Scientist: The target is an integrase DNA-binding domain-containing protein from Pseudomonadota. Which site are we looking at?

Colleague: A surface made of beta strands, a helix and nearby loops. All structures and outcomes here are computed, so every statement about binding is a prediction rather than a measurement.

Scientist: The target sequence is: MALKITPLSDSALKAAKPREKPYKLADGEGLYLELMPTASKLWRLKYRHLGKENRLALGSYPEVTLVQARKKRSEARQLISEGKDPFA

The starting antibody Fv is: VH: QVQLVQSGAEVKKPGSSVKVSCKASGYNSLLAFISWVRQAPGQGLEWMGRIIILFNMINYAQKFQGRVTITADKSTSTAYMELSSLRSEDTAVYYCARNGNKPDSEDAMYYWGQGTTVTVSS VL: QSVLTQPPSASGTPGQRVTISCSGSSSNIRFNDVNWYQQLPGTAPKLLIYDTKPASRGVPDRFSGSKSGTSASLAISGLQSEDEADYYCAAWDDILSAGVFGGGIKLTVL

This is the structural model for those sequences.
């Protein structure tokens, strides 16, 4: 399986503007940046565990960079692949 | 069941520091969120900060930025909060609290320590 | 000064329905879960409501949470004397990157 989905760039993250409602910019494998109407840019990781969809908060952009967010994704997804809940 | 046990009461002089420990026992989680909340006598709850232990990712309330240091030791399942440059208004009960087992509740404080009374007097 | 605003007190009689309010902003209540904590005298706080639902099966069904816009409410139906406590709303604030509490409300059961 190829893991080549890296759709976000730093320029896209910097350029993203708030809207009236929250919206998401996906990076793949469940990682996305949620842009809040307050202009906050929040990293989230969406995943499935025991048939339920869950999410983790991974911090705020730009304090947490794209590279750091992807690293946190990898760490959490490894726990999921081992059958462990990252939150449990 | 998760239990949080905090270090004992402390009496401190103004200008000193205090370090409160919070040891988790029972059920351990790799993605534990430990929050610190204080309550001065007769006052409300005041959020101080939180650590996500796996990532060593820490947030501090602006009021305490520069005076509070939150750390954790995964091997002992213990979190620490150190408050420096103590003043009389830092006299309070200091609580640690941990997230529950539900993924959407990282901000919810399901399990609470017994509290640590810190008294700052000259 | 609390980031979330609560009235300082409320009261009711046994059997009554009481609603306790909490006001916030777009950086906290509007887009984040609101949690409610009960604190009996001399004890640590207890998570009562997670988002809008009871935090555990041990929380009586007469407690419920709701929110609309930047405001949240805790409702207690069939008020009982043991419900006399301090109640705090709490949420994450996206701008402050911190948890925030209301000032607390003392509920008296008359």
């Amino acid at each position: 399986m190829a893991l080549k989905i890296t759709p976000l760039s730093d320029s896209a993250l910097k350029a993203a503007k708030p809207r009236e409602k929250p919206y998401k910019l996906a990076d793949g494998e469940g990682l996305y940046l949620e842009l809040m109407p307050t202009a906050s840019k929040l990293w989230r990781l969406k995943y499935r565990h025991l048939g339920k969809e869950n999410r983790l908060a991974l911090g705020s952009y730009p304090e947490v960079t794209l590279v750091q967010a992807r690293k946190k994704r990898s760490e959490a997804r490894q726990l999921i692949s081992e059958g462990k809940d990252p939150f449990a | 069941q998760v239990q949080l046990v905090q270090s004992g009461a402390e009496v401190k002089k103004p200008g000193s520091s205090v370090k409160v420990s919070c040891k988790a026992s029972g059920y351990n989680s790799l993605l534990a969120f430990i929050s610190w909340v204080r309550q001065a006598p007769g006052q409300g709850l005041e959020w101080m900060g939180r650590i996500i232990i796996l990532f060593n990712m820490i947030n501090y309330a602006q009021k305490f930025q520069g005076r509070v240091t939150i750390t954790a030791d995964k091997s002992t399942s213990t979190a620490y909060m150190e408050l420096s440059s103590l003043r009389s208004e830092d006299t309070a009960v200091y609580y640690c609290a941990r997230n529950g087992n539900k993924p959407d509740s990282e901000d919810a404080m399901y399990y609470w320590g017994q509290g640590t009374t810190v008294t700052v007097s000259s | 000064q609390s980031v979330l605003t609560q009235p300082p007190s409320a009261s009711g009689t046994p059997g009554q329905r009481v609603t306790i309010s909490c006001s916030g902003s777009s950086s906290n209540i509007r887009f984040n879960d609101v949690n409610w904590y009960q604190q009996l005298p001399g004890t640590a706080p207890k998570l009562l409501i997670y988002d809008t639902k009871p935090a555990s099966r041990g929380v009586p069904d007469r407690f419920s949470g709701s929110k609309s816009g930047t405001s949240a409410s805790l409702a207690i139906s069939g008020l009982q004397s043991e419900d006399e406590a301090d109640y705090y709303c709490a949420a994450w604030d996206d701008i402050l990157s911190a948890g925030v509490f209301g000032g607390g409300i003392k509920l008296t059961v008359l």

Colleague: Numbering runs sequentially along each chain. Binder residues are marked VH or VL, and unmarked residues belong to the target. Each trial modifies the best design so far, the template.

Scientist: What does VL N32M do?

Colleague: The modelled interface improves greatly, and this becomes the template. The starting Fv has no reliable placement, whereas now VL M32, in CDR-L1, lies at the edge of M36, L42 and R44. Methionine may suit that partly nonpolar patch better than asparagine, though such light contact hardly explains so large a gain.

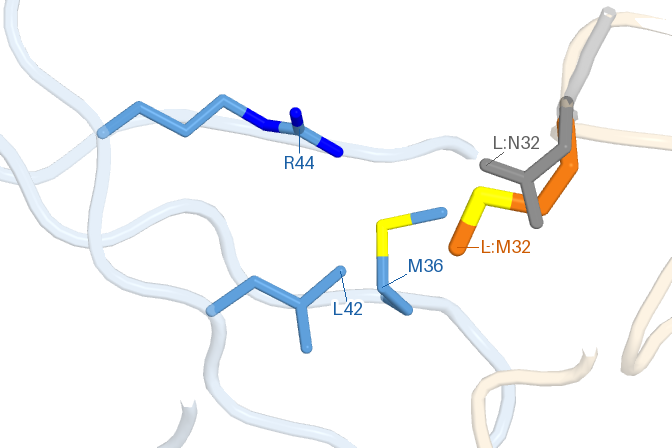
VL N32M is shown near M36, L42 and R44, with the old side chain gray, the new one orange and target residues blue. Here and below, any dashes link polar atoms that lie close in one sampled model; only those that persist from model to model count as bonds in the text.

Scientist: And VH Y27L/P103S/E106I with VL F31I?

Colleague: That is predicted to bind far worse, so the template stays. VH I106 rests against R55 but cannot form glutamate's salt bridge to R44, and VL I31 lacks the ring's contact with P22. VH L27 moves from A88 to P86, and VH S103 loosens from N54. The lost charge pair and ring are plausible causes, but neither is isolated.

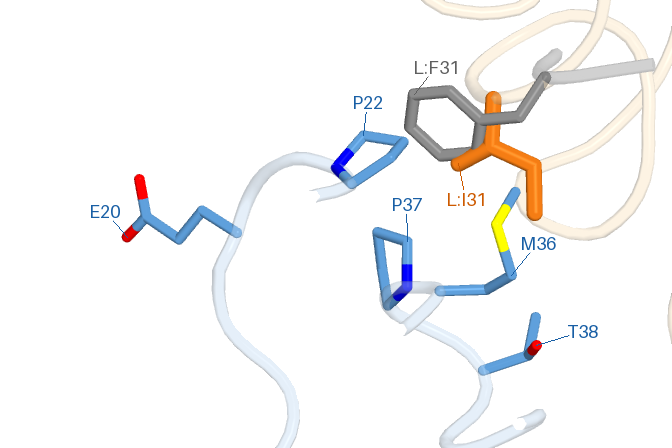
VL F31I is shown with target P22, M36 and P37.

Scientist: What about VL F31P alone?

Colleague: The modelled interaction gets much weaker, and the substitution is dropped. Phenylalanine lies against P22, M36 and P37, while with proline the Fv has no dependable pose. Proline removes a broad nonpolar face and restricts the backbone, and either could unsettle CDR-L1.

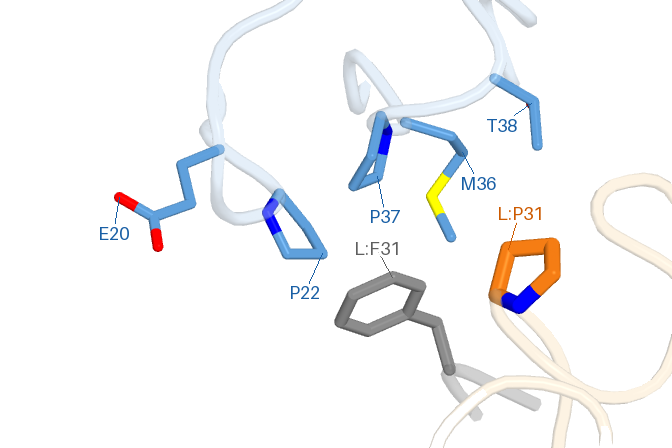
VL F31P appears beside target P22, M36 and P37.

Scientist: How does VH N101P with VL I95S fare?

Colleague: It is predicted to diminish binding and is not kept. VH N101 in CDR-H3 rests on A88, whereas proline only grazes F87. In CDR-L3, serine merely brushes T38 and S40, where isoleucine sits firmly on T38. Looser packing at either position could be responsible.

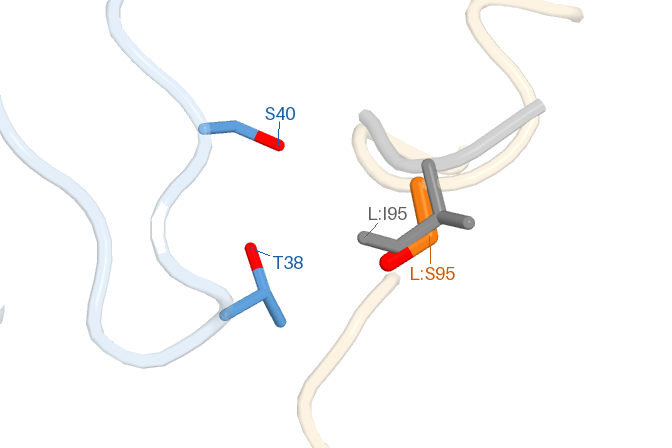
VL I95S is drawn with target T38 and S40.

Scientist: What happens with VH L31I?

Colleague: Predicted binding is about the same, so leucine stays. This CDR-H1 residue keeps P86 but loses L56, suggesting that this template tolerates a differently branched hydrophobic side chain there.

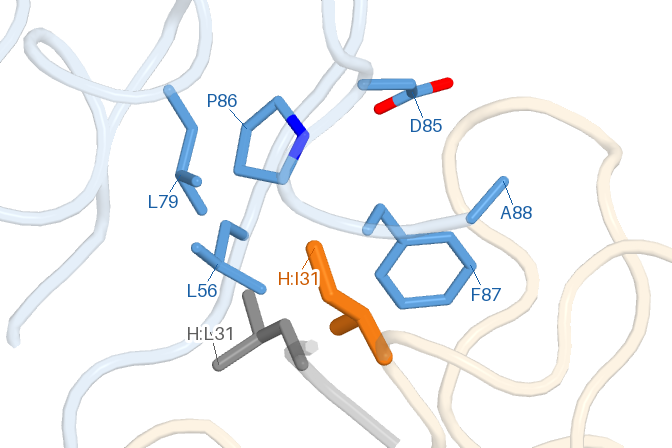
VH L31I is shown near target L56, L79 and P86.

Scientist: And VH L31I together with VL D94G?

Colleague: The modelled interface deteriorates sharply, and the pair is rejected. In the template, VL D94 hydrogen-bonds to T38 and S40, with a backbone bond to S40 as well; the variant has no trustworthy placement. Since VH L31I alone changes little, suspicion falls on VL D94G or the combination. Glycine removes the polar side chain and may loosen CDR-L3.

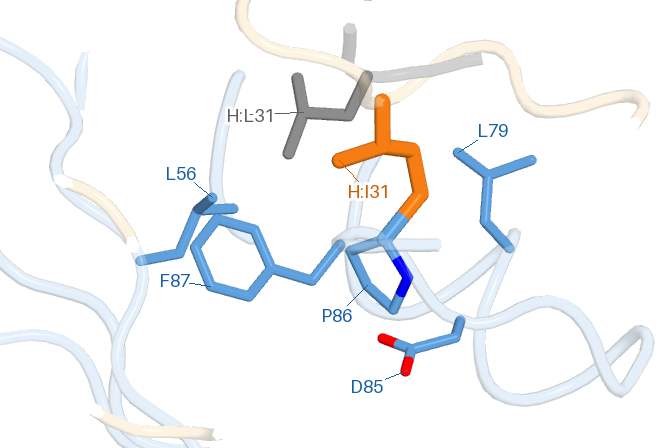
VH L31I appears with target L56, P86 and F87.

Scientist: What comes of VH L30M/F33Y/I52V/L54T?

Colleague: The modelled interaction is essentially unchanged, and the template stands. VH M30 reaches K84 as well as L79, and VH Y33 trades L56 for F87 and a hydrogen bond to the A57 backbone. The smaller VH V52 and VH T54 give up faint contacts with A57 and L79, and VH S29 leaves A88. Gains and losses may cancel.

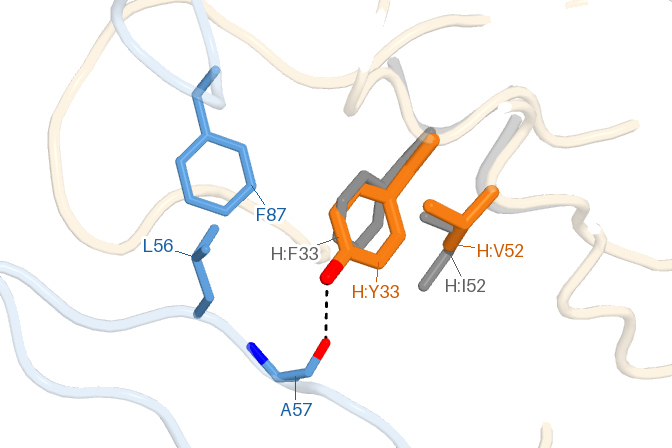
VH F33Y/I52V is drawn beside target L56, A57 and F87.

Scientist: How about VL S27Y?

Colleague: It is predicted to bind worse, so serine remains. Tyrosine presses against T38, which serine only skims. That closer contact does not explain the loss.

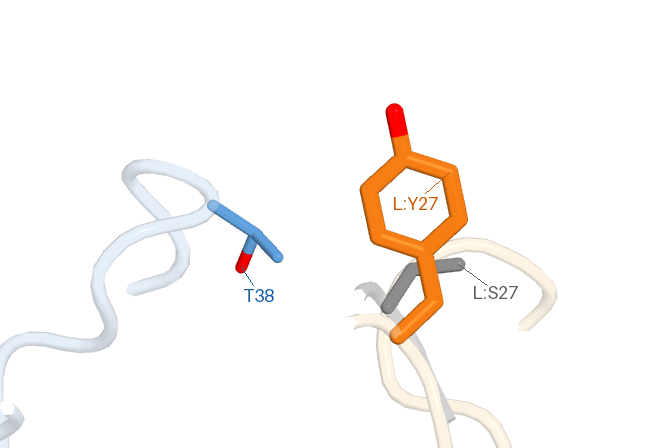
VL S27Y is shown next to target T38.

Scientist: What does VH F55W do?

Colleague: It is predicted to boost binding and joins the template. Phenylalanine in CDR-H2 lies against L58 and the helix residues K72 and E75. Tryptophan keeps L58 and K72, extends to A76 and hydrogen-bonds to E75. Its larger ring and its NH donor, which phenylalanine lacks, probably outweigh the contacts lost between VH S29 and A88 and between VH F33 and L56.

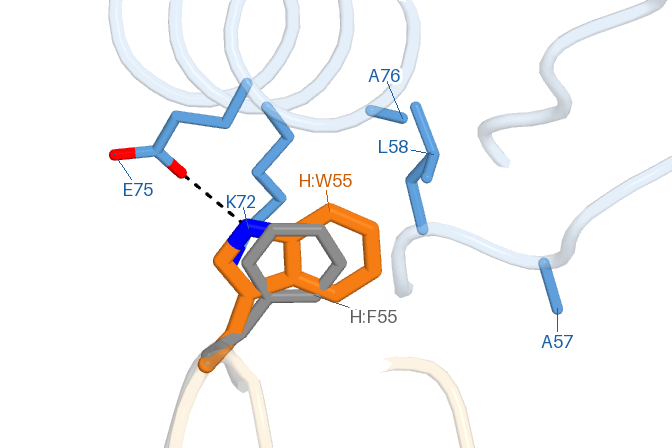
VH F55W appears among target L58, K72, E75 and A76.

Scientist: And VH W55F/G100D?

Colleague: The modelled interaction gets weaker, and neither is kept. Returning to phenylalanine forfeits A76 and the E75 hydrogen bond, which probably contributes. VH D100, like glycine, scarcely reaches F87, but nearby VH D104 loses its salt bridge to R55 and VH N101 comes away from F87.

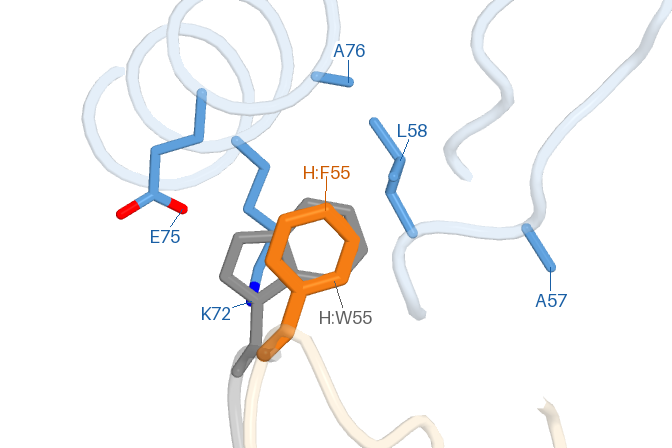
VH W55F is drawn with target L58, K72, E75 and A76.

Scientist: What about VH N28L/S105A/D107G with VL S26I?

Colleague: The modelled interface improves, and all four are carried forward. VH A105 settles against R55, where serine has no lasting contact. VH positions 28 and 107 make no stable contact before or after, and VL I26 only brushes P37 and T38. Elsewhere VH L31 gains L79, while some packing disappears, including VH D104 on R55. No single substitution can take the credit.

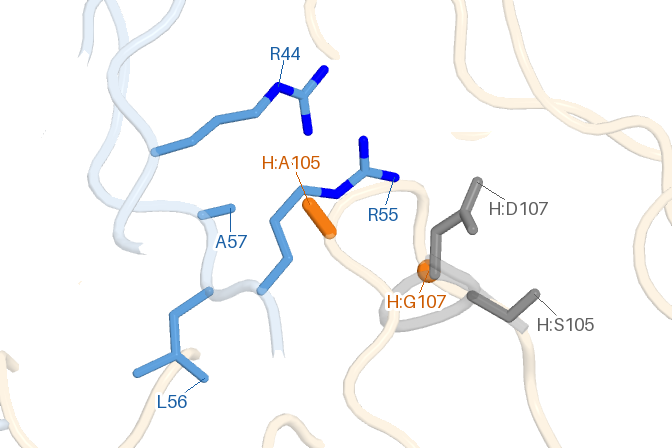
VH S105A/D107G is shown near target R44, R55, L56 and A57, with the old binder laid onto the new pose.

Scientist: How does VH M57G/N99D turn out?

Colleague: It is predicted to bind much worse and is discarded. VH M57 covers L58 and G59 on a target strand, and glycine has no side chain to do so. VH D99 retains only a trace of asparagine's contact with F87, and VH W55 slips off A76. Lost CDR-H2 packing is a likely cause, although the new charge may matter too.

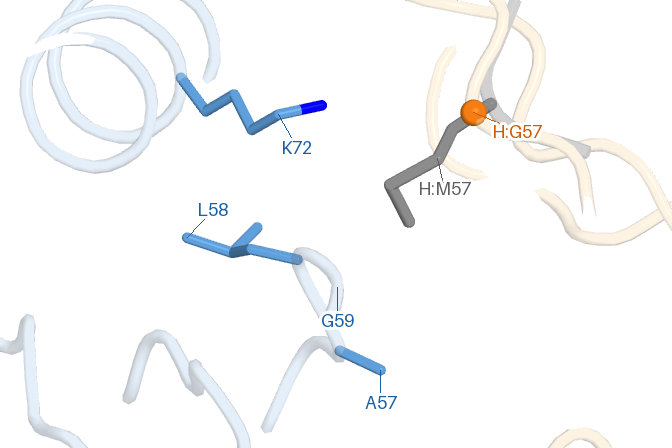
VH M57G appears beside target A57, L58, G59 and K72.

Scientist: And VL D33G?

Colleague: Predicted binding holds steady, so the template is unchanged. Aspartate is only marginally in reach of R55, and glycine makes no lasting contact, while VL I26 settles on T38 and VL M32 on L42. The acid seems dispensable despite the nearby arginine.

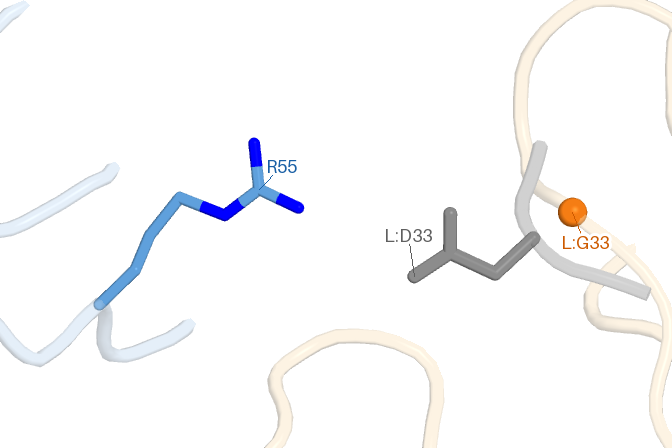
VL D33G is drawn with target R55.

Scientist: What does VH L54V change?

Colleague: The modelled interaction is about as strong as before, and leucine is retained. It lies along E75 and L79, whereas the shorter valine just grazes L79; VL D94 also loses a hydrogen bond to S40. Leucine's helix contact apparently adds little here.

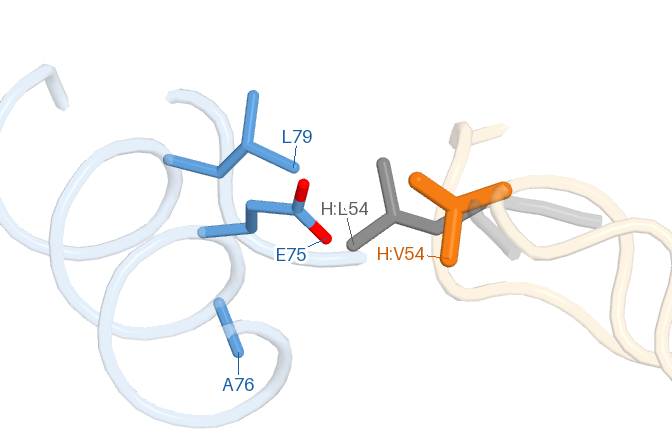
VH L54V is shown by target E75, A76 and L79.

Scientist: What about VH N99E with VL D33G?

Colleague: The modelled interaction gets stronger, and both enter the template. Neither new residue holds a contact, so VH position 99 gives up F87. Instead the pose shifts: VH Y27 gains H49 and G83, and VH L28 gains Y47, while VH L31 leaves P86 and VL D94 loses M36 and its backbone bond to S40. VL D33G alone is neutral, which points to VH N99E or the pairing, perhaps acting indirectly by reseating CDR-H1.

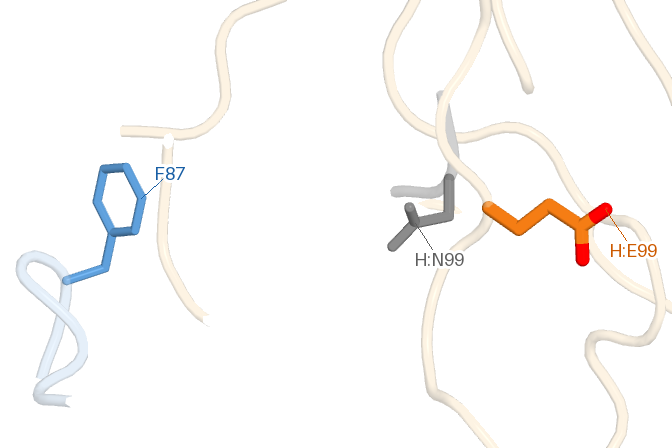
VH N99E appears with target F87.

Scientist: And VH L28N with VL M32D?

Colleague: The modelled interface deteriorates severely, so both are rejected. In the template VH L28 nestles against Y47, L79 and I80, and VL M32 borders M36, L42 and R44. The variant cannot be placed with confidence. Both substitutions put polar groups beside largely nonpolar surfaces, a plausible penalty that this trial cannot divide between them.

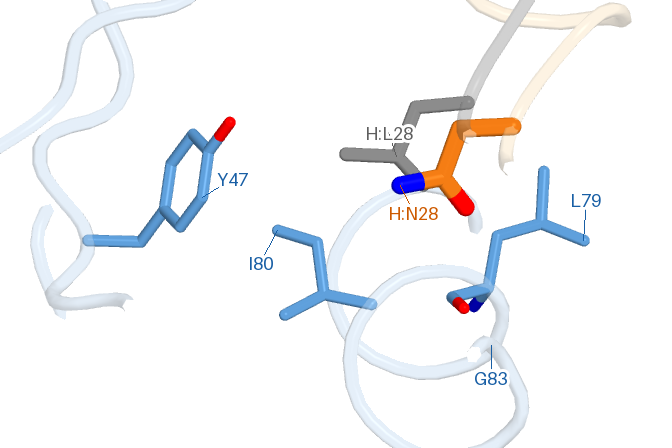
VH L28N is shown near target Y47, L79 and I80, with the variant laid onto the earlier design's pose.

Scientist: How does VH L31H/W55F/N101P with VL F31G do?

Colleague: It is predicted to diminish binding greatly and is set aside. The pose shifts, and VH H31 exchanges leucine's packing on L56, A76 and L79 for hydrogen bonds to Y47 and the R55 backbone. VH F55 lacks the E75 hydrogen bond, VH P101 loses the backbone bond with R55, and VL G31 gives up the ring's hold on P22 and P37. The new polar contacts apparently cannot make up for these losses.

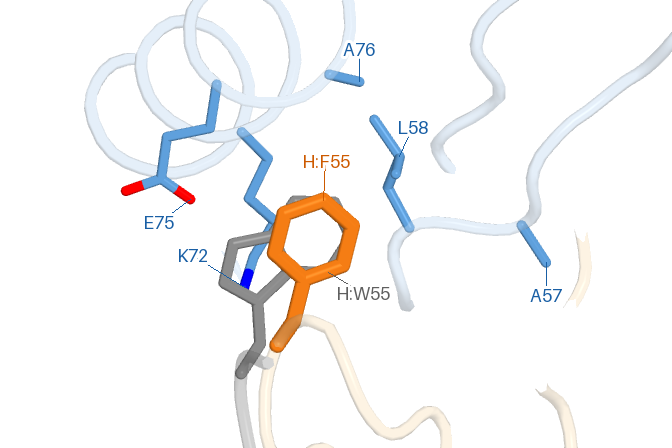
VH W55F is drawn among target L58, K72, E75 and A76.

Scientist: And just VH W55F/N101P?

Colleague: That is predicted to bind worse, and the template stays. Phenylalanine again loses A76 and the E75 hydrogen bond. VH P101 here keeps N54 and the R55 backbone bond and adds F87, though VH P103 leaves E53. Losing tryptophan probably contributes, but proline's share is unresolved.

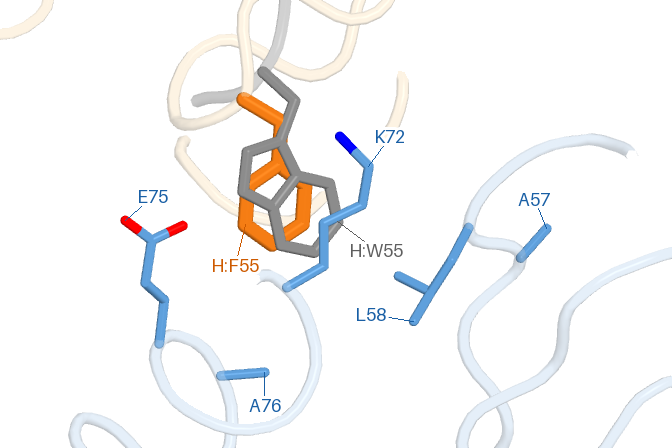
VH W55F appears beside target L58, K72, E75 and A76.

Scientist: Which design is best overall?

Colleague: The one carrying VH N28L/F55W/N99E/S105A/D107G and VL S26I/N32M/D33G. It has a confidently modelled interface and is predicted to bind far better than the start.

Its sequence is: VH: QVQLVQSGAEVKKPGSSVKVSCKASGYLSLLAFISWVRQAPGQGLEWMGRIIILWNMINYAQKFQGRVTITADKSTSTAYMELSSLRSEDTAVYYCAREGNKPDAEGAMYYWGQGTTVTVSS VL: QSVLTQPPSASGTPGQRVTISCSGSISNIRFMGVNWYQQLPGTAPKLLIYDTKPASRGVPDRFSGSKSGTSASLAISGLQSEDEADYYCAAWDDILSAGVFGGGIKLTVL

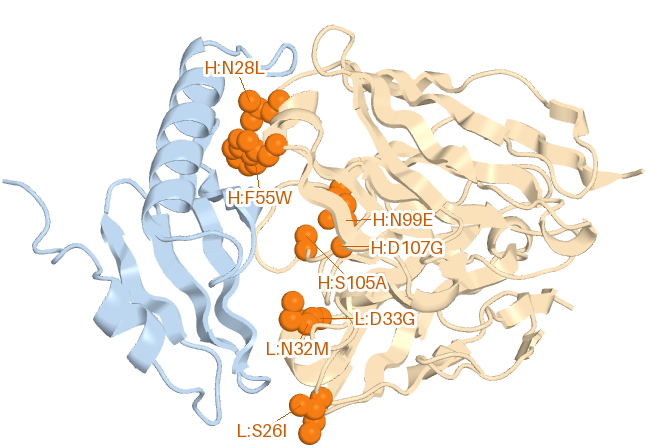
The whole final complex is shown with the target pale blue, the binder pale orange and side chains that differ from the start as orange spheres.

Scientist: So what does this target want from a binder?

Colleague: The predictions favor hydrophobic coverage of the helix and neighbouring strands. VH W55 has the most direct support there, as a large ring that can also hydrogen-bond to E75. Around it, VH M57 covers L58 and G59, VH L28 and VH L31 gather around L79, and the aromatic VH Y27 meets H49 and the loop from G83 to D85. On the VL side, they favor an aromatic VL F31 against P22 and P37, methionine at VL position 32 and probably a nonpolar VL I95 on T38.

The polar anchors appear to be acidic: VH E106 pairs with R44 and R55, and VL D94 hydrogen-bonds to T38 and S40, while VH N101 adds a backbone bond with R55. Evidence for many of these positions comes from combined substitutions, so it is less certain.

The predictions argue against shrinking the rings at VH W55 and VL F31, putting polar groups into the nonpolar patches, or replacing an anchoring side chain with glycine. VH L54 and the acid at VL position 33 look less important, and closer contact alone, as with VL S27Y, does not ensure better predicted binding.